# Mutating a nanobody against holo-[acyl-carrier-protein] synthase

The starting design is a nanobody that rests its CDR2 and CDR3 loops against a helix and neighbouring strands of holo-[acyl-carrier-protein] synthase from Synergistales. All structures and binding effects described here are computed rather than measured.

Target sequence: MIKGTGVDLCSIPRMKLHIRSEKFLKRVFSEEEISFALSKACPEQHFAGYYAAREALAKALTLGLWDMGLKNAWVVHGKMGEPQFSFNDILIKILAERGISKAWLSISHERDMAIAFVILEA

Starting design: EVQLVESGGGLVQPGGSLRLSCAASGFTLRSVYGIGWVRRAPGKGEELVAYIIISSSITWYADSVKGRFTISADISKNTAYLQMNSLRVEDTAVYYCARLKGWENGGISIDYWGQGTLVTVSS

In silico complex, binder last:
Amino acid sequence: MIKGTGVDLCSIPRMKLHIRSEKFLKRVFSEEEISFALSKACPEQHFAGYYAAREALAKALTLGLWDMGLKNAWVVHGKMGEPQFSFNDILIKILAERGISKAWLSISHERDMAIAFVILEA
Amino acid sequence: EVQLVESGGGLVQPGGSLRLSCAASGFTLRSVYGIGWVRRAPGKGEELVAYIIISSSITWYADSVKGRFTISADISKNTAYLQMNSLRVEDTAVYYCARLKGWENGGISIDYWGQGTLVTVSS
């Protein structure tokens, strides 16, 4: 049973400006996300996707980013490079209380925008 | 050698109760991410029924069993339990204890399974 859905768009050029700040990077993204994105030809594209993923997740949970917590969820990559969520116990507790056992994530980009799509299931 | 040994299954009438046990050996419950219960009914796929995350005591239940089943863990006995109340014919399945690795591929992942214990609910 679907428990929620969320979608969000994030500007890649705007993210490129923000990630010039190391303080911003460490405040928003996990070490795993930073390490992965910086190893790629276009880091800002990946960071924009990761930010959109957080926003999409918050929308799917009907929470603000503050209530969800920016560091409580992050993106990891599976064997085929597919993006997936990882969560700490704070986020897992929120999911469990709402009867959610699966969190699906898809990230795409076109030109100057990244998009993330989230489905939450029981 | 890692082992999960389920017990407590059997035949019970609708509305009855059973308590399943999952004795762990070759590792400690204190050291694992969590323990879960999965069931497989005849002609059906696997259904994750409940889990507990050991460090935080966070529990989750499938909608089909919520309010009727209770998962718990006794660290000192290295054993997890599934208390099943108000049993229905549709609860008939083989119940497997599962060791949880963490959150992967959009959900809770399992890295080891027990052999299972049969629960039959019929009049």

Numbering is sequential along each chain, not by an antibody scheme. In CDR2, I58 lies against the target's helix residues D89 and K93, while W60 covers target A96, G99, I100 and S101. In CDR3, W103 nestles among target F87, I92, L95, S101 and K102. Binder N105 hydrogen-bonds to target Q84, and binder G106 shares a backbone hydrogen bond with target A103. Framework residue D63 forms a salt bridge with target K3.

Each mutant is built on and compared with the best design so far, called the working design.

## 1. I58D/W103F

I58D/W103F is expected to reduce affinity sharply. The mutant cannot be placed reliably on the target, so its contacts are unknown. Aspartate would bring a like charge near target D89, and phenylalanine would fill less of the hydrophobic site around target F87. Either could be responsible.

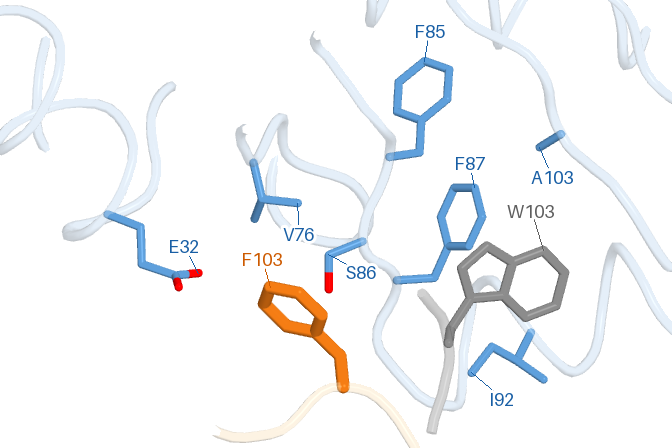
W103F, laid onto the earlier design's pose, with the old side chain gray, the new one orange, and target residues including F87 and I92 blue. These views use one predicted model apiece and draw its polar contacts as dashes; only those that persist from model to model count as bonds in the text.

## 2. Y33N/Y51Q

The predicted effect of Y33N/Y51Q is strongly negative. Y33 in CDR1 only grazes target D89 and I92, as Y51 in CDR2 does I92 and A96. Such light contacts do not explain why no dependable binding mode remains.

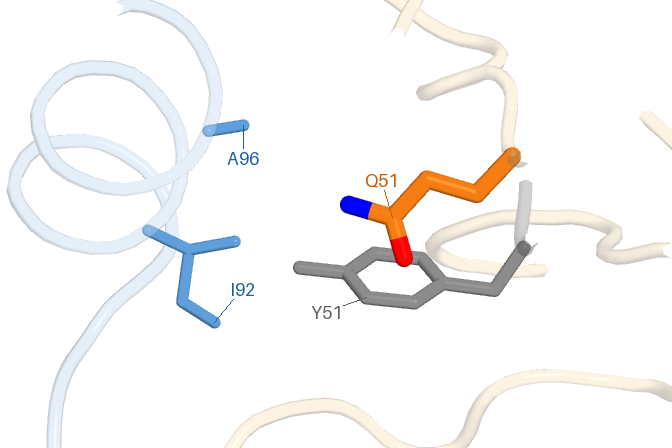
Y51Q beside target I92 and A96.

## 3. S109T/I110F

S109T/I110F leaves predicted affinity essentially unchanged. Neither CDR3 position engages the target steadily, before or after. Binder Y33 gains a hydrogen bond to target D89 without evident benefit, and the starting design is kept.

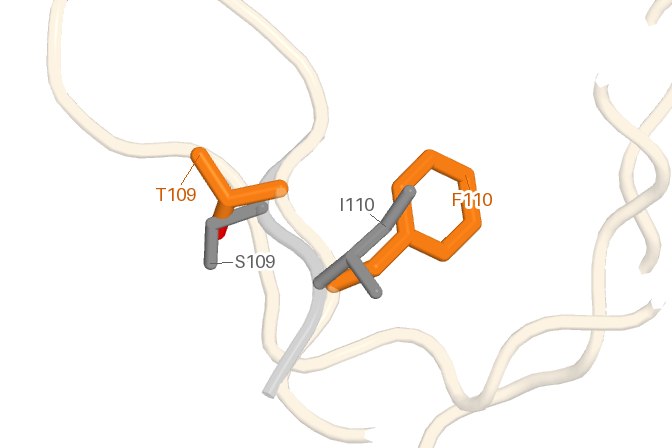
S109T/I110F, with no target residue close enough to draw.

## 4. I52L/G106Q

I52L/G106Q is predicted to boost binding. Binder Q106 keeps the backbone bond to target A103 and adds a side chain that lies against target W104, plausibly covering aromatic surface that glycine cannot reach. Position 52 in CDR2 has no lasting contact in either form. Elsewhere, binder S56 gains a hydrogen bond to target D89, and binder N105 loses its backbone bond to target Q84. Both mutations enter the working design.

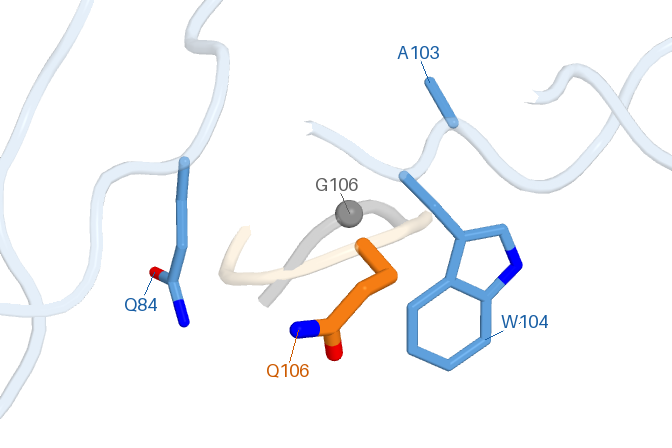
G106Q with target Q84, A103 and W104.

## 5. Y51F/S56F

For Y51F/S56F, the predicted effect is strongly negative, and no convincing complex emerges. Position 51 loses a hydroxyl near the target helix, while the serine bonded to target D89 becomes a bulky ring. Crowding is possible, but the two CDR2 mutations cannot be separated.

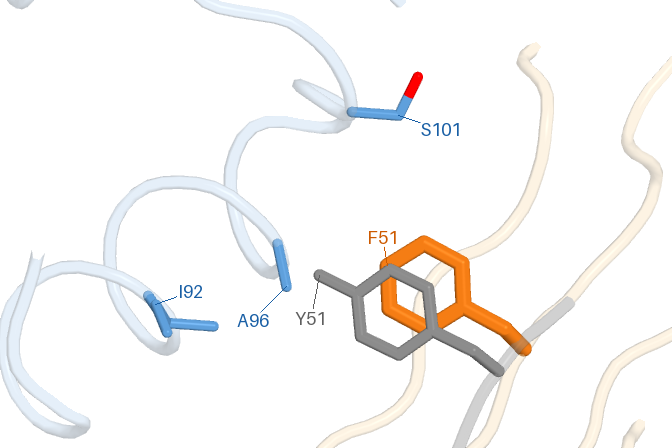
Y51F near target I92, A96 and S101.

## 6. Y33R/I53V

Y33R/I53V is predicted to diminish binding greatly. Both original residues brush target D89 and I92, and the mutant's placement is uncertain. Arginine might seem a natural partner for D89, but a nearby opposite charge does not guarantee a salt bridge.

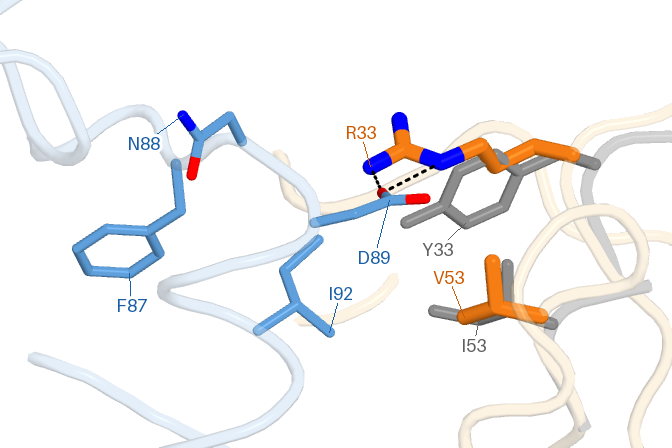
Y33R/I53V with target F87, N88, D89 and I92.

## 7. N105Y/Q106W

In CDR3, N105Y/Q106W is expected to reduce affinity severely. The original amide side chains meet target Q84 and W104, respectively. Two large aromatics may not fit along these strands, although there is no trustworthy model of the mutant complex to confirm this.

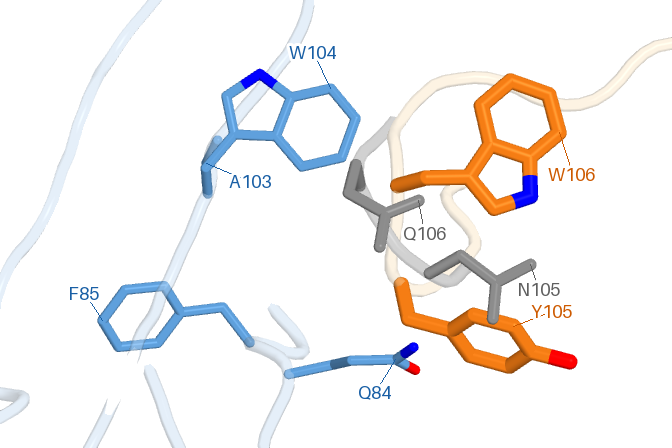
N105Y/Q106W with target Q84, F85, A103 and W104.

## 8. S55K/T59I

The CDR2 pair S55K/T59I is expected to enhance affinity. Position 55 gives up a faint contact with target D89, and position 59 still only skims target A96. The benefit may be indirect, since binder S56 now rests against target D89 and binder I58 extends its contact to target I92. Both mutations are carried forward.

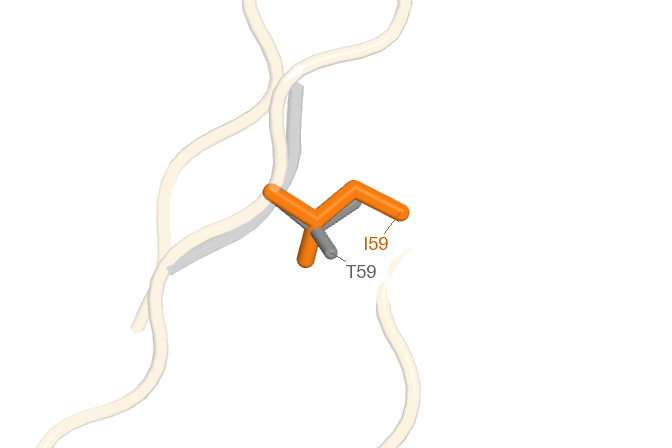
T59I, with no target residue near enough to show.

## 9. Y51W/I59F

The predicted effect of Y51W/I59F is roughly neutral. W51 settles against target I92, while F59 remains at the fringe of target A96. Two contacts present in the working design disappear, perhaps offsetting the gain: binder Y33's hydrogen bond to target D89 and binder W103's contact with target A103. Neither mutation is kept.

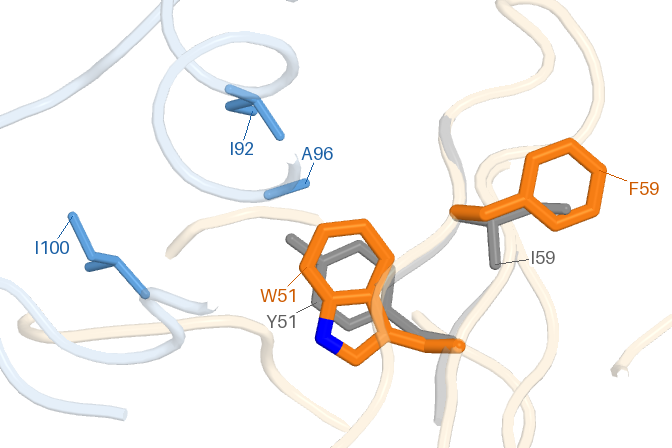
Y51W/I59F with target I92, A96 and I100.

## 10. Y33L/I58Y

Y33L/I58Y is predicted to diminish binding markedly, leaving no well-defined complex. Leucine cannot reproduce Y33's hydrogen bond to target D89, though that bond need not be important. Tyrosine may be too large for the place I58 occupies against target D89, I92 and K93.

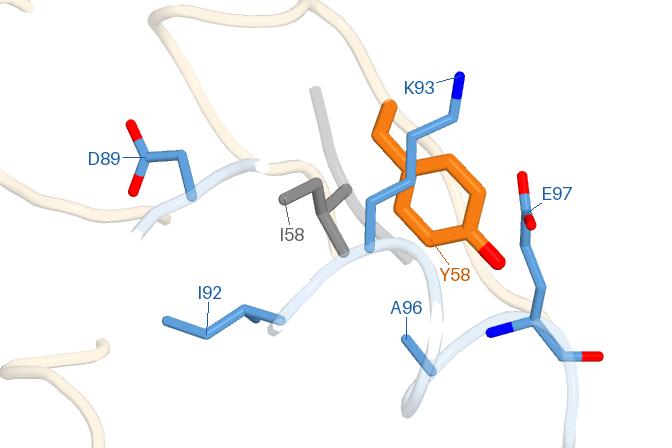
I58Y beside target D89, I92, K93, A96 and E97.

## 11. K101E/Q106G

A large reduction in affinity is expected for K101E/Q106G. Glycine preserves the backbone bond to target A103 but forfeits the contact with target W104, and binder W103 loses touch with target K102 and A103. This suggests that the glutamine side chain matters, although the charge reversal at CDR3 position 101 could contribute even without a steady target contact.

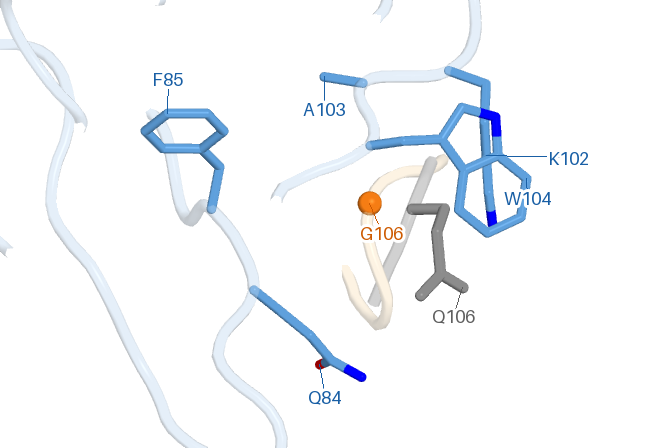
Q106G with target Q84, K102, A103 and W104.

## 12. Y33H/W103I

Y33H/W103I has a strongly negative predicted effect and yields no reliable binding mode. Histidine alters a hydrogen-bond partner of target D89. Isoleucine, although hydrophobic, probably cannot span the surface that tryptophan covers across target F87, I92, L95 and the adjoining strand.

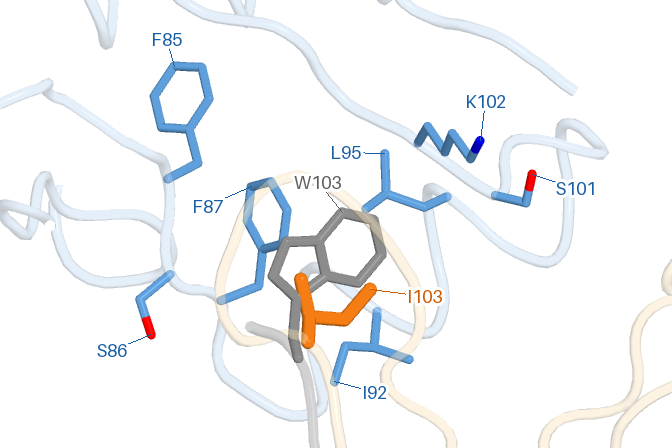
W103I among target F87, I92, L95, S101 and K102.

## 13. I58Y/Q106L

I58Y/Q106L is expected to reduce affinity greatly, and the new contacts cannot be resolved. Tyrosine may again crowd the target helix, while leucine removes the polar amide beside target W104. I58Y has now appeared in two unfavorable pairs, which casts suspicion on it without isolating it.

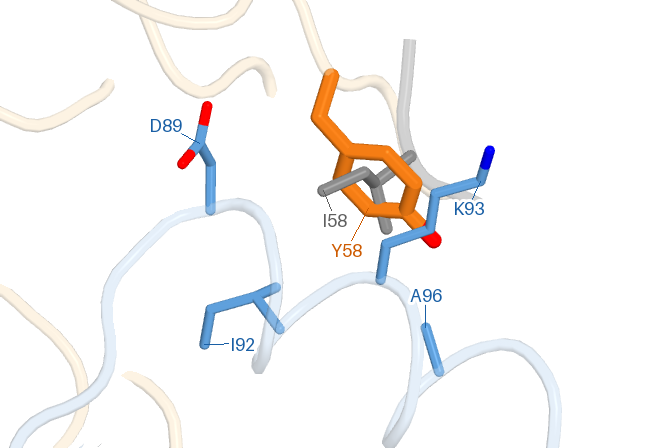
I58Y with target D89, I92, K93 and A96.

## 14. S56I/W103K

Binding is predicted to diminish steeply with S56I/W103K, for which no credible placement is found. Isoleucine removes a hydroxyl next to target D89. Lysine would put a charge where tryptophan meets target F87, I92 and L95, which is usually costly in such nonpolar surroundings.

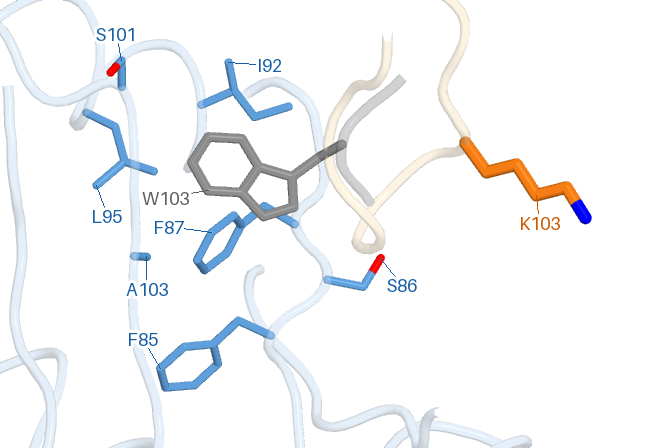
W103K, laid onto the earlier design's pose, with target F87, I92, L95 and their neighbours.

## 15. I59T/Q106G

The predicted effect of the double reversion I59T/Q106G is strongly negative. Position 59 stays in marginal contact with target A96, while position 106 again keeps its backbone bond but loses target W104. Binder N105 regains its backbone bond to target Q84, but binder Y33 loses its bond to D89 and binder W103 its contact with A103. Both mutants that restore glycine thus fare poorly, supporting a role for glutamine.

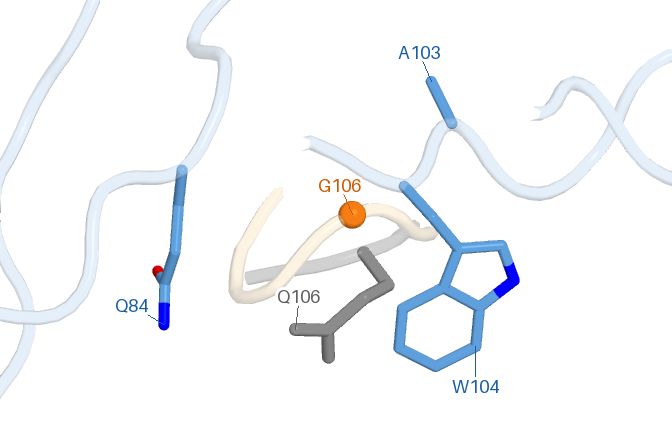
Q106G beside target Q84, A103 and W104.

## 16. Y33G/L100G

Y33G/L100G is predicted to boost binding. Neither glycine contacts the target steadily, nor does the original CDR3 leucine. The hydrogen bonds from binder Y33 and S56 to target D89 both vanish, so they appear dispensable. Meanwhile, binder W60 and K66 gain hydrogen bonds to the backbone of target I100 and E97, respectively, and binder W103 trades contact with target A103 for I100. Removing bulk may let the nanobody settle differently against the end of the helix. Both mutations are kept.

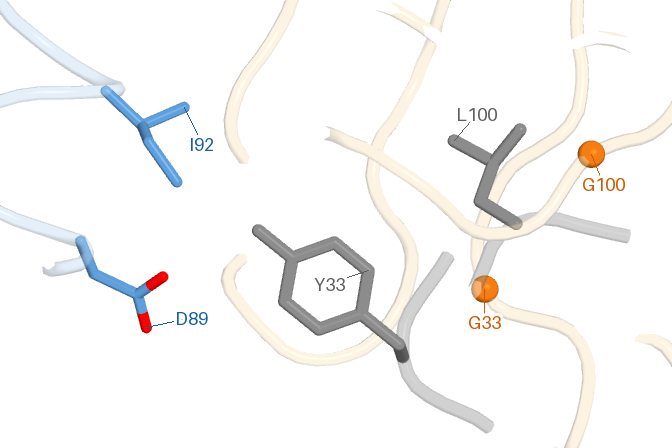
Y33G/L100G with target D89 and I92.

## The final design and what the target favors

The best design is mutant 16, which carries Y33G/I52L/S55K/T59I/L100G/G106Q. Its interface is modelled with confidence, and its predicted binding is far better than that of the starting design.

Final design: EVQLVESGGGLVQPGGSLRLSCAASGFTLRSVGGIGWVRRAPGKGEELVAYLIIKSSIIWYADSVKGRFTISADISKNTAYLQMNSLRVEDTAVYYCARGKGWENQGISIDYWGQGTLVTVSS

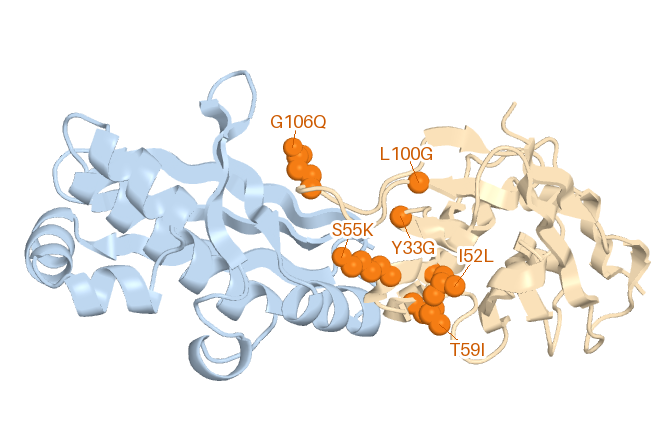
The final complex, with the target pale blue, the binder pale orange, and side chains that differ from the start as orange spheres.

The predictions favor a hydrophobic centre on the binder: tryptophan at 103 against target F87, I92 and L95, a compact aliphatic residue at 58 along the helix, and tryptophan at 60 over target A96 and the following loop. Position 60 is never varied, so its case rests on contacts alone.

Polar contacts surround this centre. Glutamine is favored at binder position 106, where it lies against target W104 and, like binder N105, hydrogen-bonds to target Q84. The backbones of binder Q106 and I108 pair with target A103 and S101, while framework D63 and K66 engage target K3 and the backbone of E97. Glycines at binder positions 33 and 100 are favored together, even at the cost of hydrogen bonds to target D89.

The predictions argue against smaller or charged residues at binder position 103, aspartate or tyrosine at 58, bulky hydrophobic residues at 56, paired aromatics at 105 and 106, and a return to glycine at 106. Because every mutant changes two positions, each of these preferences remains an inference.